A site that mixes exposed hydrophobic side chains with acidic ones poses a chemical problem: a binder has to cover the greasy surface without stranding the nearby charges away from water or a partner. Here the site belonged to a plasmid stabilization system protein from an unclassified Pantoea, and the binder was a 123-residue nanobody.

Target sequence: MHKISRQALKDINLLYNRFLSQFCPDQARKILKEIEECIDLISCFPETGKDCCHLMKGLRQYSYRGCVFYYRLHKKHVYIIRMLDGESEHNLSGKSEQ

Starting nanobody: QVQLQESGGGLVQAGGSLRLTCALSERISNNWVLGWFRQPPGKEREFVASLRLAYGVTHYTDSVKGRFTISRDNAENTLYLQMNSLKTEDTAVYYCAAKNTSPGSPPYGEIYWGQGTQVTVSS

This is the structural model for those sequences.
Amino acid sequence: MHKISRQALKDINLLYNRFLSQFCPDQARKILKEIEECIDLISCFPETGKDCCHLMKGLRQYSYRGCVFYYRLHKKHVYIIRMLDGESEHNLSGKSEQ
Amino acid sequence: QVQLQESGGGLVQAGGSLRLTCALSERISNNWVLGWFRQPPGKEREFVASLRLAYGVTHYTDSVKGRFTISRDNAENTLYLQMNSLKTEDTAVYYCAAKNTSPGSPPYGEIYWGQGTQVTVSS
């Protein structure tokens, strides 16, 4: 079971719209499907990601195709906090959330 | 409690192939996810590949996509990792893993790990 933060939904929409504008609808749908598959993997197999407790208590990260998913475990849920592209990854260390 | 045993590791030249095997001590239901992880020298253990039994869905980390194939033999209760076009950066201890995702399982609970098998890729 997983939950997606408001900011993570914005991150995903931003990437989708970027792919839609830079490529084509088929490629934008493909990246969205791949994102959904990553979230499913993280939800079933949270050990997939690396421990990032140096940034935030309980934080884990998983990188796939230039995107980094940040999430944490809380009891029965995986919380997807952010989904950042490679250039945006540096901003996480200076700011926890927008 | 399911127990996992890896085999098939060894020394191989870059560009070569190996097939890793993971024997499971018990039959498992389709509500399980199986996977391979690896720990390169001096680094943390990292995800390699997964197989979700219910739908037969596979997922691979970017660095192995197109070179590695995860598969299962239901009759032999065995998980495989076929590794082709091996590179020196694939050198690691490889672990198989299994997790019960059934309703009523402990949340994010019991992942079962094998003991690991060494893969060394020389240039």
């Amino acid at each position: 079971m997983h939950k997606i933060s408001r900011q993570a939904l914005k991150d995903i929409n931003l990437l989708y719209n970027r792919f839609l504008s830079q490529f084509c609808p088929d490629q934008a749908r493909k990246i969205l499907k791949e994102i959904e598959e990553c979230i499913d993997l993280i939800s079933c197999f949270p050990e997939t990601g690396k421990d990032c407790c140096h940034l935030m208590k309980g934080l884990r990260q998983y990188s796939y195709r230039g995107c980094v998913f940040y999430y944490r475990l809380h009891k029965k849920h995986v919380y997807i906090i952010r989904m950042l592209d490679g250039e945006s990854e540096h901003n996480l260390s200076g700011k926890s959330e927008q | 409690q399911v127990q996992l045993q890896e085999s098939g590791g060894g020394l191989v030249q870059a560009g070569g192939s190996l097939r890793l095997t993971c024997a499971l001590s018990e039959r498992i239901s389709n509500n399980w996810v199986l996977g391979w992880f690896r720990q390169p020298p001096g680094k943390e253990r990292e995800f390699v590949a997964s197989l979700r039994l219910a739908y037969g869905v596979t997922h691979y980390t970017d660095s192995v996509k197109g070179r590695f194939t995860i598969s299962r033999d239901n009759a032999e209760n065995t998980l495989y990792l076929q590794m082709n076009s091996l590179k020196t950066e694939d050198t690691a201890v490889y672990y198989c893993a299994a997790k019960n995702t059934s309703p009523g399982s402990p949340p994010y609970g019991e992942i079962y790990w094998g003991q690991g098998t060494q893969v060394t890729v020389s240039s």

All structures and outcomes here were computed, and none came from an assay. Numbering is sequential along each chain, not by an antibody scheme, and residues belong to the binder unless marked as the target's.

In the starting model, Val33, Phe37, Ser50, Ala97, Lys99 and Ile111 surrounded target Phe45. Arg52 and Lys99 formed salt bridges with target Asp40 and Glu47, respectively, while His59 hydrogen-bonded to target Tyr62.

## Variant 1

A54S+S102A+P107G+I111V was predicted to be detrimental to binding relative to the starting design. Of these positions, only Ile111 in CDR3 had made steady contact, against target Phe45 and Glu47. Valine shortened that side chain and glycine may have loosened the loop, but the variant could not be placed reliably, so the cause remained unclear.

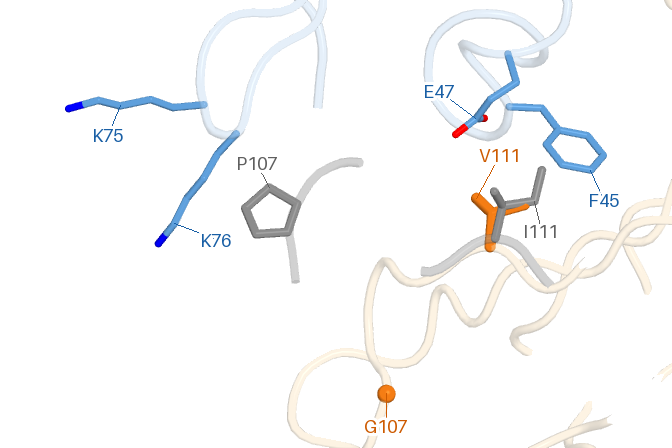
I111V and P107G overlaid on the earlier pose, with old side chains gray, new ones orange, and target Phe45, Glu47, Lys75 and Lys76 blue. Each close-up shows one of several predicted models, with close polar atoms joined by dashes; only those that persist from model to model count as bonds in the text.

## Variant 2

For P107E+Y108R, the predicted effect on binding was unfavorable. Tyr108 in CDR3 had rested against target Lys76 and hydrogen-bonded to its backbone, while Pro107 had no steady partner. The substitutions introduced adjacent charges and removed a backbone constraint, but no dependable pose emerged to show which mattered.

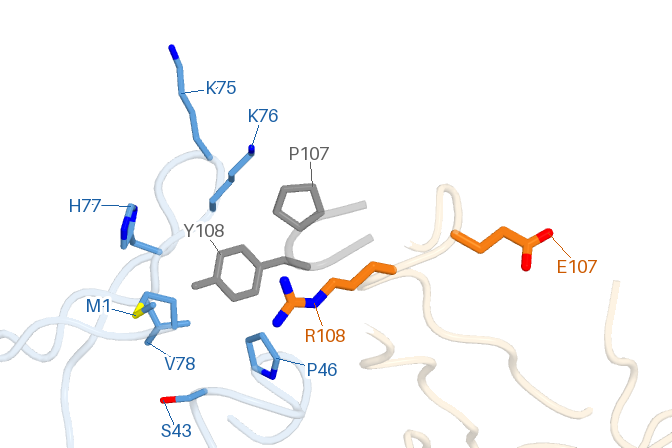
Y108R and P107E overlaid on the earlier pose, near target Pro46, Lys75, Lys76 and His77.

## Variant 3

Introduced into the starting design, R52Q+P107L+Y108W+G109N was a neutral change for modelled binding. Gln52 in CDR2 gave up the salt bridge to target Asp40. In CDR3, Leu107 gained contact with target Lys76, Trp108 lay against target Leu73, His74 and Lys75, and Asn109 found no partner. The new packing may have offset the lost polar contacts. The variant was not kept.

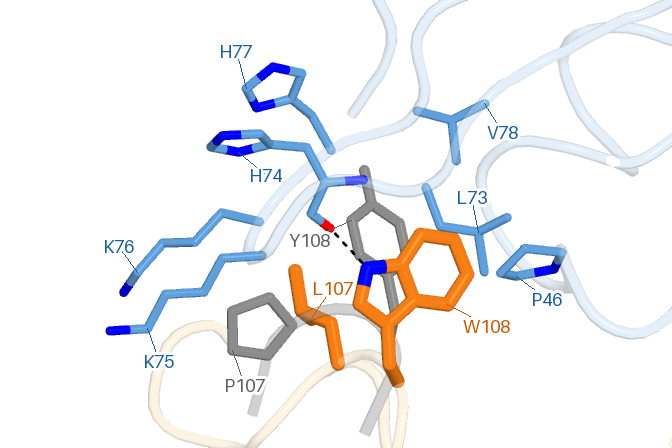
Y108W and P107L beside target Leu73, His74, Lys75 and Lys76.

## Variant 4

With T101V+I111V, predicted binding stayed about where it was. In CDR3, Thr101 had only grazed target Cys44, whereas valine, with a methyl in place of the hydroxyl, packed against it. Val111 still reached target Phe45 and Glu47. Both substitutions appeared tolerated, but the starting design remained the best design so far.

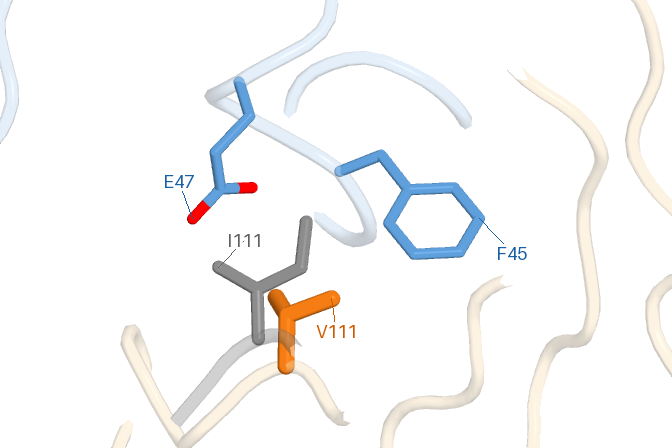
I111V beside target Phe45 and Glu47.

## Variant 5

Swapping in L34I+G35Y+S50A+Y108S gave a much weaker predicted binder, with no reliable pose. Leu34 and Gly35 in CDR1 had brushed target Phe45, Ser50 in CDR2 had packed against it, and Tyr108 had held target Lys76. A tyrosine in place of glycine may have crowded the space for the target's ring, though that substitution was not tested alone.

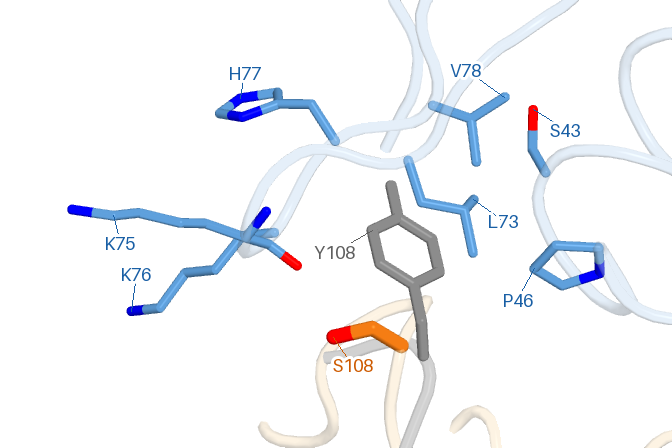
Y108S overlaid on the earlier pose, near target Leu73, Lys75, Lys76 and His77.

## Variant 6

Relative to the starting design, Y108I+G109E weakened the computed association. Ile108 lost tyrosine's contacts with target Lys76, and Glu109 made no steady contact. Gly109 had sat close to target Glu47, which now lost its salt bridge with Lys99 and its packing with Ile111. Repulsion between the carboxylates was a plausible contributor.

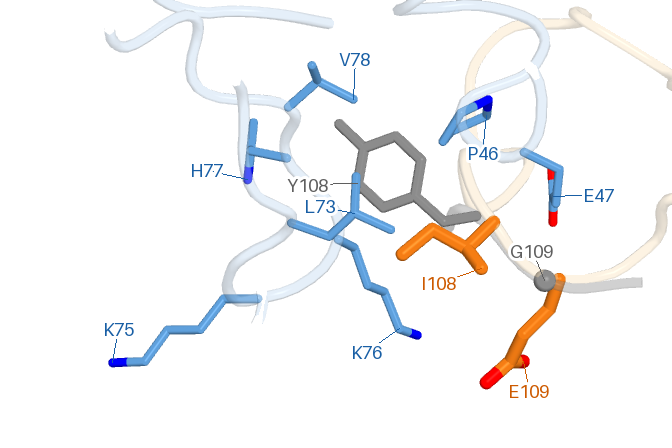
Y108I and G109E near target Pro46, Glu47 and Lys76.

## Variant 7

S50W+H59I+P107W+Y108D was expected to be detrimental to binding. Trp50 reached beyond target Phe45 to target Glu37, Asp40 and Leu41, and Trp107 found target Met1, His2 and Ser43. However, Ile59 could not hydrogen-bond to target Tyr62, Asp108 let go of target Lys76, and the pose shifted. The large rings may have gained their contacts by displacing a better arrangement.

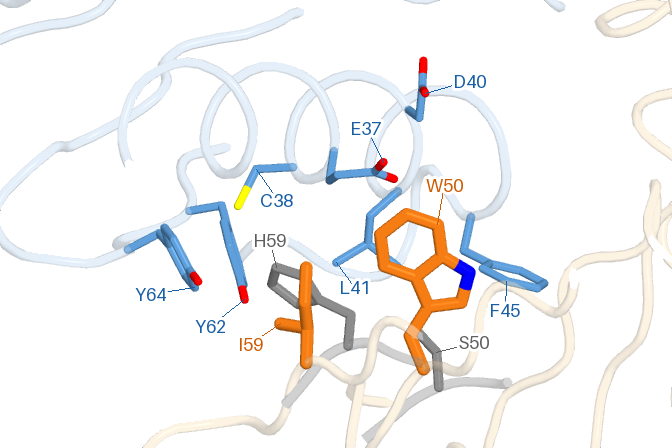
H59I and S50W among target Glu37, Cys38, Leu41, Phe45, Tyr62 and Tyr64.

## Variant 8

The computed effect of G35P+Y55R on binding was favorable. Pro35 in CDR1 packed against target Phe45, which glycine had scarcely reached. In CDR2, Arg55 formed a salt bridge with target Asp40, where tyrosine had made no steady contact. Framework Lys65 also paired with target Glu34, while Ser50 lost its packing against target Phe45. Filling a small hydrophobic gap and pairing a charge could each have helped, and both substitutions were carried forward.

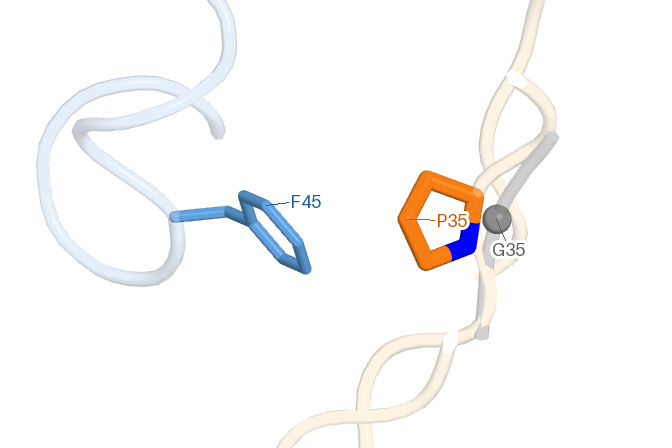
G35P beside target Phe45.

## Variant 9

Introduced into this updated binder, P35A+S50D+R52I+R55T was a large setback for predicted binding. It removed the proline against target Phe45, the arginine against target Cys44 and the arginine paired with target Asp40, and added a carboxylate near target Leu41. No pose was trustworthy, but a more negative CDR2 probably suited this acidic helix poorly.

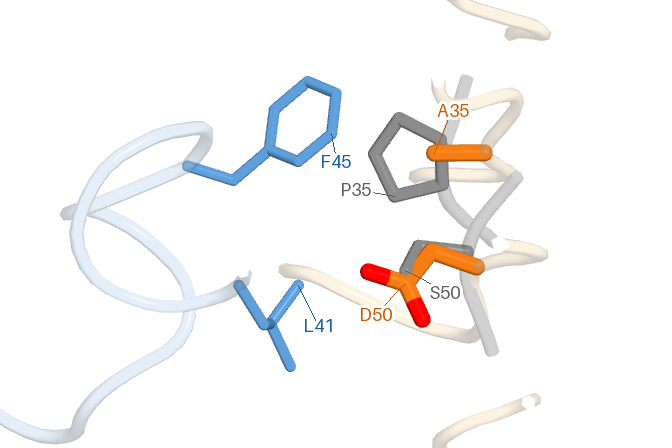
S50D and P35A near target Leu41 and Phe45.

## Variant 10

With V33I+S50G+R55V+I111F, modelled binding got much worse. Val33 and Ile111, both against target Phe45, were enlarged, Ser50 lost its side chain, and valine could not replace the Arg55 salt bridge to target Asp40. Crowding and lost charge pairing were both possible, but the complex was too uncertain to distinguish them.

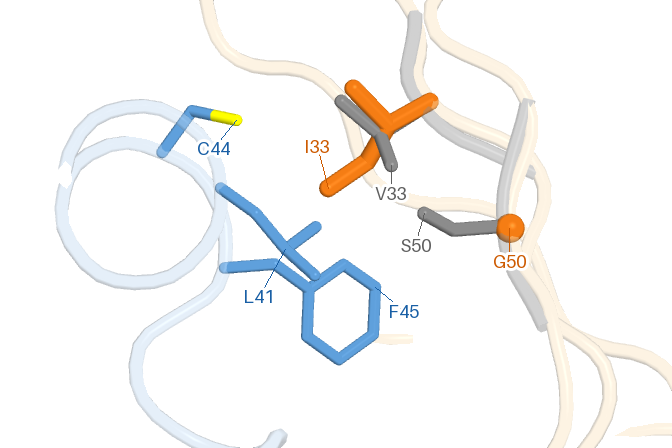
V33I and S50G overlaid on the earlier pose, near target Leu41, Cys44 and Phe45.

## Variant 11

Swapping R52K+H59Y into CDR2 left a far weaker predicted binder that could not be placed with confidence. Arg52 had lain against target Cys44. His59 had fitted among target Cys38, Leu41, Tyr62 and Tyr64, hydrogen-bonding to target Tyr62. Although lysine kept the charge and tyrosine kept an aromatic ring, the result suggested that exact shape mattered at one or both positions.

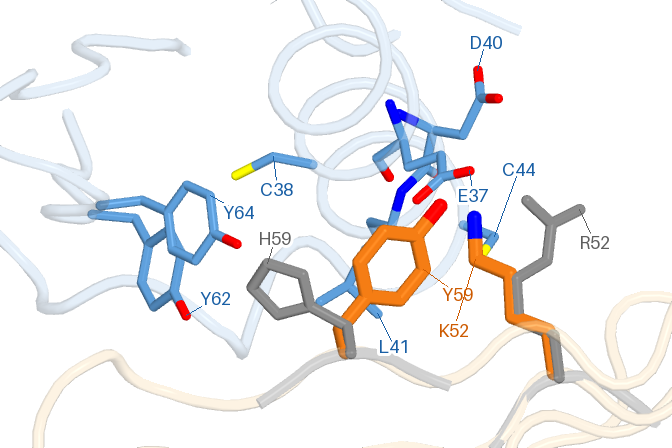
H59Y and R52K overlaid on the earlier pose, near target Cys38, Leu41, Cys44, Tyr62 and Tyr64.

## Variant 12

Relative to the best design so far, S50D+T101E greatly weakened the predicted association. Ser50 had lightly touched target Leu41, and Thr101 in this design packed against target Cys44. Placing carboxylates by these nonpolar side chains, on an already acidic surface, was probably costly, although there was no reliable pose to confirm it.

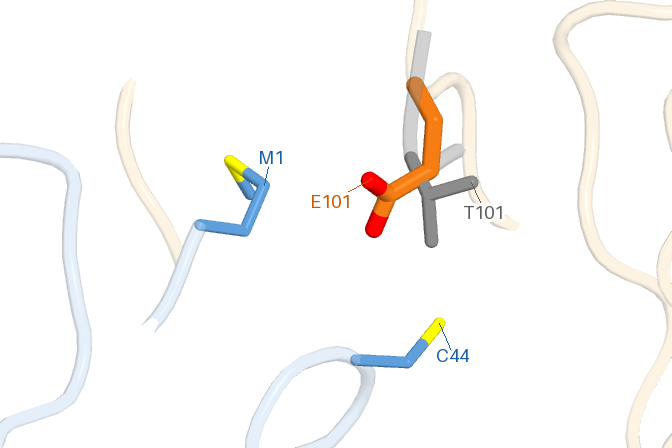
T101E near target Met1 and Cys44.

## Variant 13

R52W+T101V+Y108S+I111V was predicted to be beneficial for binding. Trp52 kept arginine's contact with target Cys44 and also covered target Asp40, against which Arg55 now packed as well. Val101 and Val111 preserved their predecessors' contacts, while Ser108 gave up target Lys76 and only skimmed target Leu73.

The valine pair had been neutral in variant 4, so the gain more likely came from position 52 or 108, though the background differed. With Arg55 supplying the charge, a broad ring may have been more useful at 52. All four substitutions were carried forward.

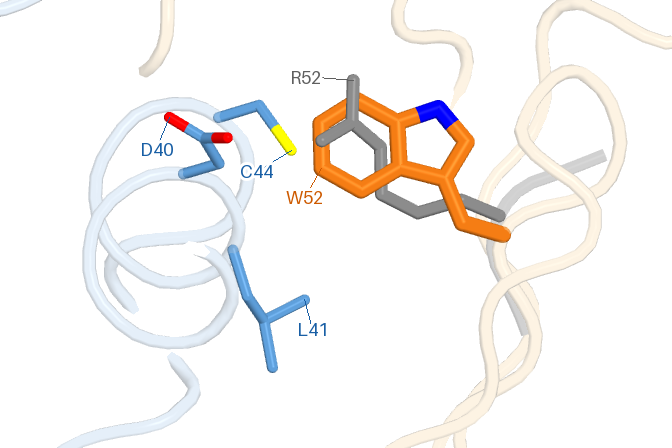
R52W beside target Asp40, Leu41 and Cys44.

## Variant 14

For V33I+G109L, the modelled effect on binding was unfavorable. Ile33 touched target Phe45 as valine had, and Leu109 found no steady partner where glycine had grazed target Glu47. Pro107 lost contact with target His77, and Val111 with target Glu47, suggesting that the added bulk disturbed the seating of CDR3.

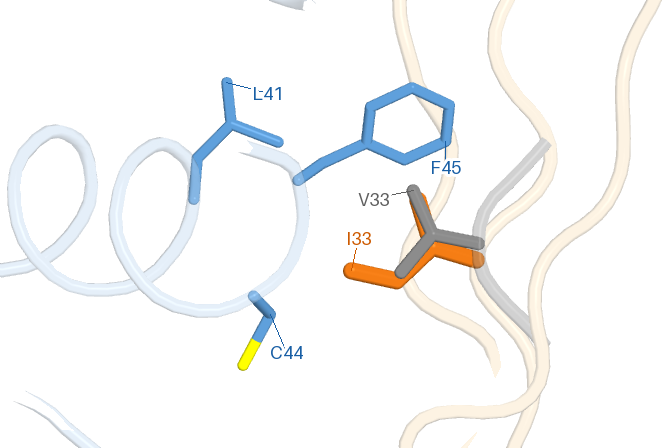
V33I beside target Leu41, Cys44 and Phe45.

## Variant 15

Introduced into the best design so far, W52R+P107S was a setback for computed binding. Pro107 had by now settled against target Pro46, Leu73, Lys76, His77 and Val78, and serine replaced that packing with a hydrogen bond to the backbone of target Lys76. Arg52 made a salt bridge with target Asp40 but lost tryptophan's packing. The polar contacts apparently did not repay the loss of covered surface.

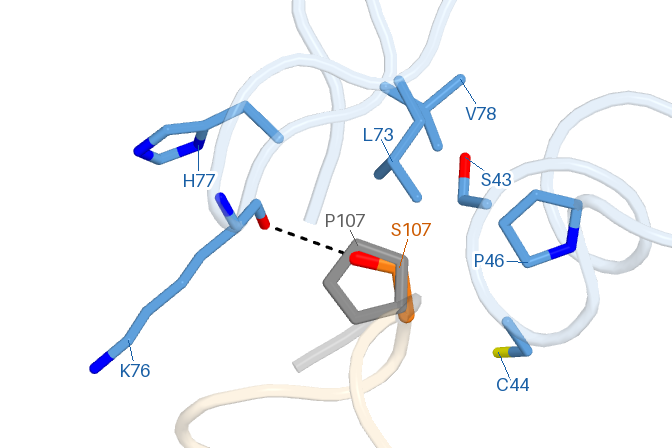
P107S among target Pro46, Leu73, Lys76, His77 and Val78.

## Variant 16

With V33S+R55N+V101L+P107Y, predicted binding got much worse. Ser33 and Leu101 still touched target Phe45 and Cys44, respectively, but Asn55 lost the salt bridge to target Asp40. Tyr107 left most of proline's patch, lying against target Met1, Ser43 and His77. Framework Phe37 and Phe47 also lost some packing, so the disturbance seemed to spread across the interface.

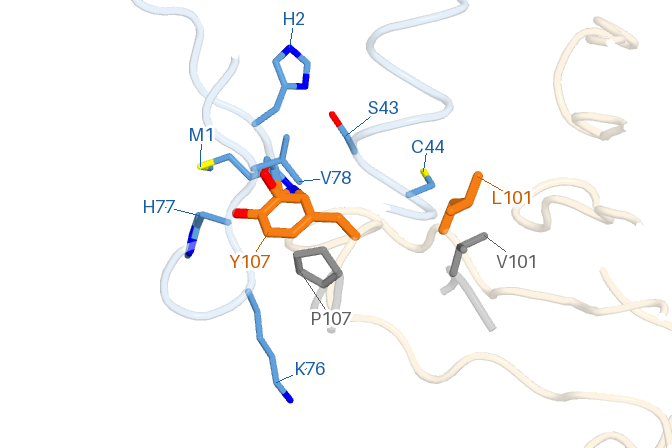
P107Y and V101L near target Met1, Ser43, Cys44 and His77.

## Variant 17

Swapping in R55T+V101T+P107Y+V111T produced a much weaker binder in the prediction. Thr55 no longer engaged target Asp40, and Tyr107 again turned toward target Met1 and Ser43. Thr101 and Thr111 only brushed target Cys44 and Phe45, respectively, and Lys99 lost its salt bridge to target Glu47. Since threonine is close to valine in size, its polarity may have contributed to the looser packing.

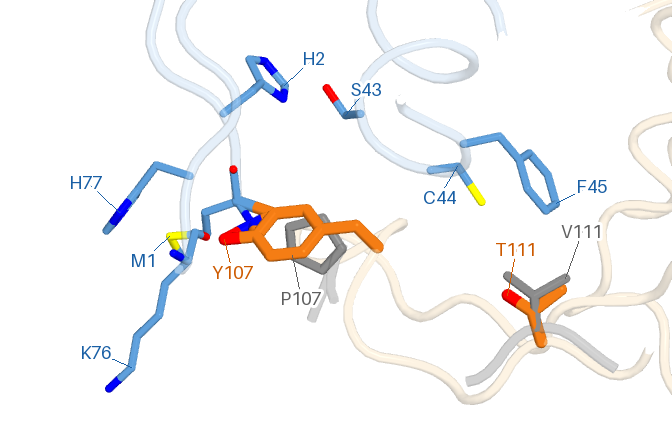
P107Y and V111T, with the earlier binder overlaid on the new pose, near target Met1, Ser43, Cys44, Phe45 and Lys76.

## Variant 18

Relative to the best design so far, P35H+S50T+V101I+V111A greatly weakened the modelled association. His35 and Ile101 kept their predecessors' partners, and Thr50 gained packing against target Leu41. Ala111 retained target Phe45 but lost target Glu47, Val33 moved from target Phe45 to target Cys44, and His59 lost target Cys38. The pocket may have been distorted, but these modest changes did not explain so large a loss.

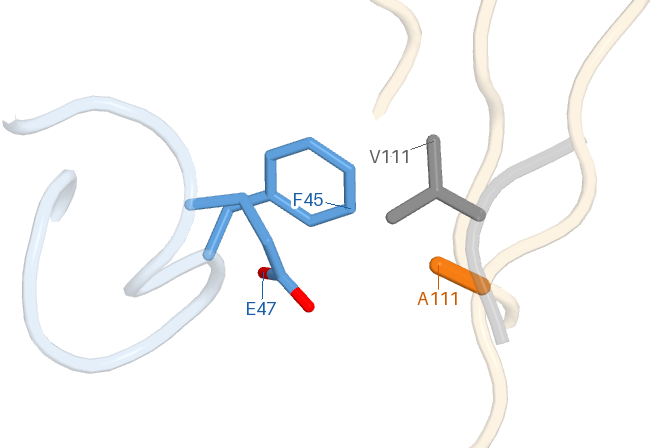
V111A beside target Phe45 and Glu47.

## The resulting design

The best design overall was variant 13, which carried G35P+R52W+Y55R+T101V+Y108S+I111V relative to the start. It was predicted to bind far better than the starting nanobody, with a confidently modelled interface.

Final nanobody: QVQLQESGGGLVQAGGSLRLTCALSERISNNWVLPWFRQPPGKEREFVASLWLARGVTHYTDSVKGRFTISRDNAENTLYLQMNSLKTEDTAVYYCAAKNVSPGSPPSGEVYWGQGTQVTVSS

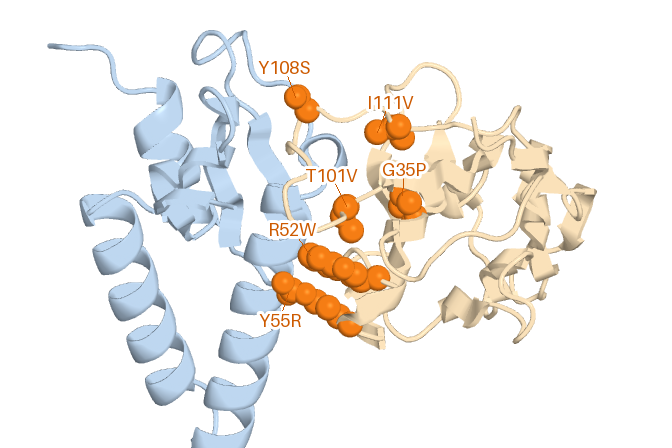
The final complex, with the target pale blue, the binder pale orange and the side chains that differ from the start as orange spheres.

## What the predictions favored

The predictions favored a snug, mostly nonpolar pocket for target Phe45, built from Val33, Pro35, Phe37 and valine or isoleucine at 111. Beside it, Trp52 and Val101 covered target Cys44, and compact Pro107 fitted the patch around target Pro46, Leu73 and Val78. Phe47 and His59 covered target Leu41 and Tyr62, with histidine adding a hydrogen bond. Position 108 did not need an aromatic ring in the final design.

Around this core, the models favored positive partners for the target's acids: Arg55 for target Asp40, Lys99 for target Glu47 and Lys65 for target Glu34. Every variant that removed Arg55 fared far worse.

The changes to avoid appeared to be acidic residues at 50, 101 or 107 to 109, aromatic rings at 35, and replacement of Val33, Ser50, His59 or a well-seated Pro107. Because substitutions always came in groups, each of these preferences remained an inference. Overall, the predictions favored close nonpolar fit at the center and complementary charge at the edge.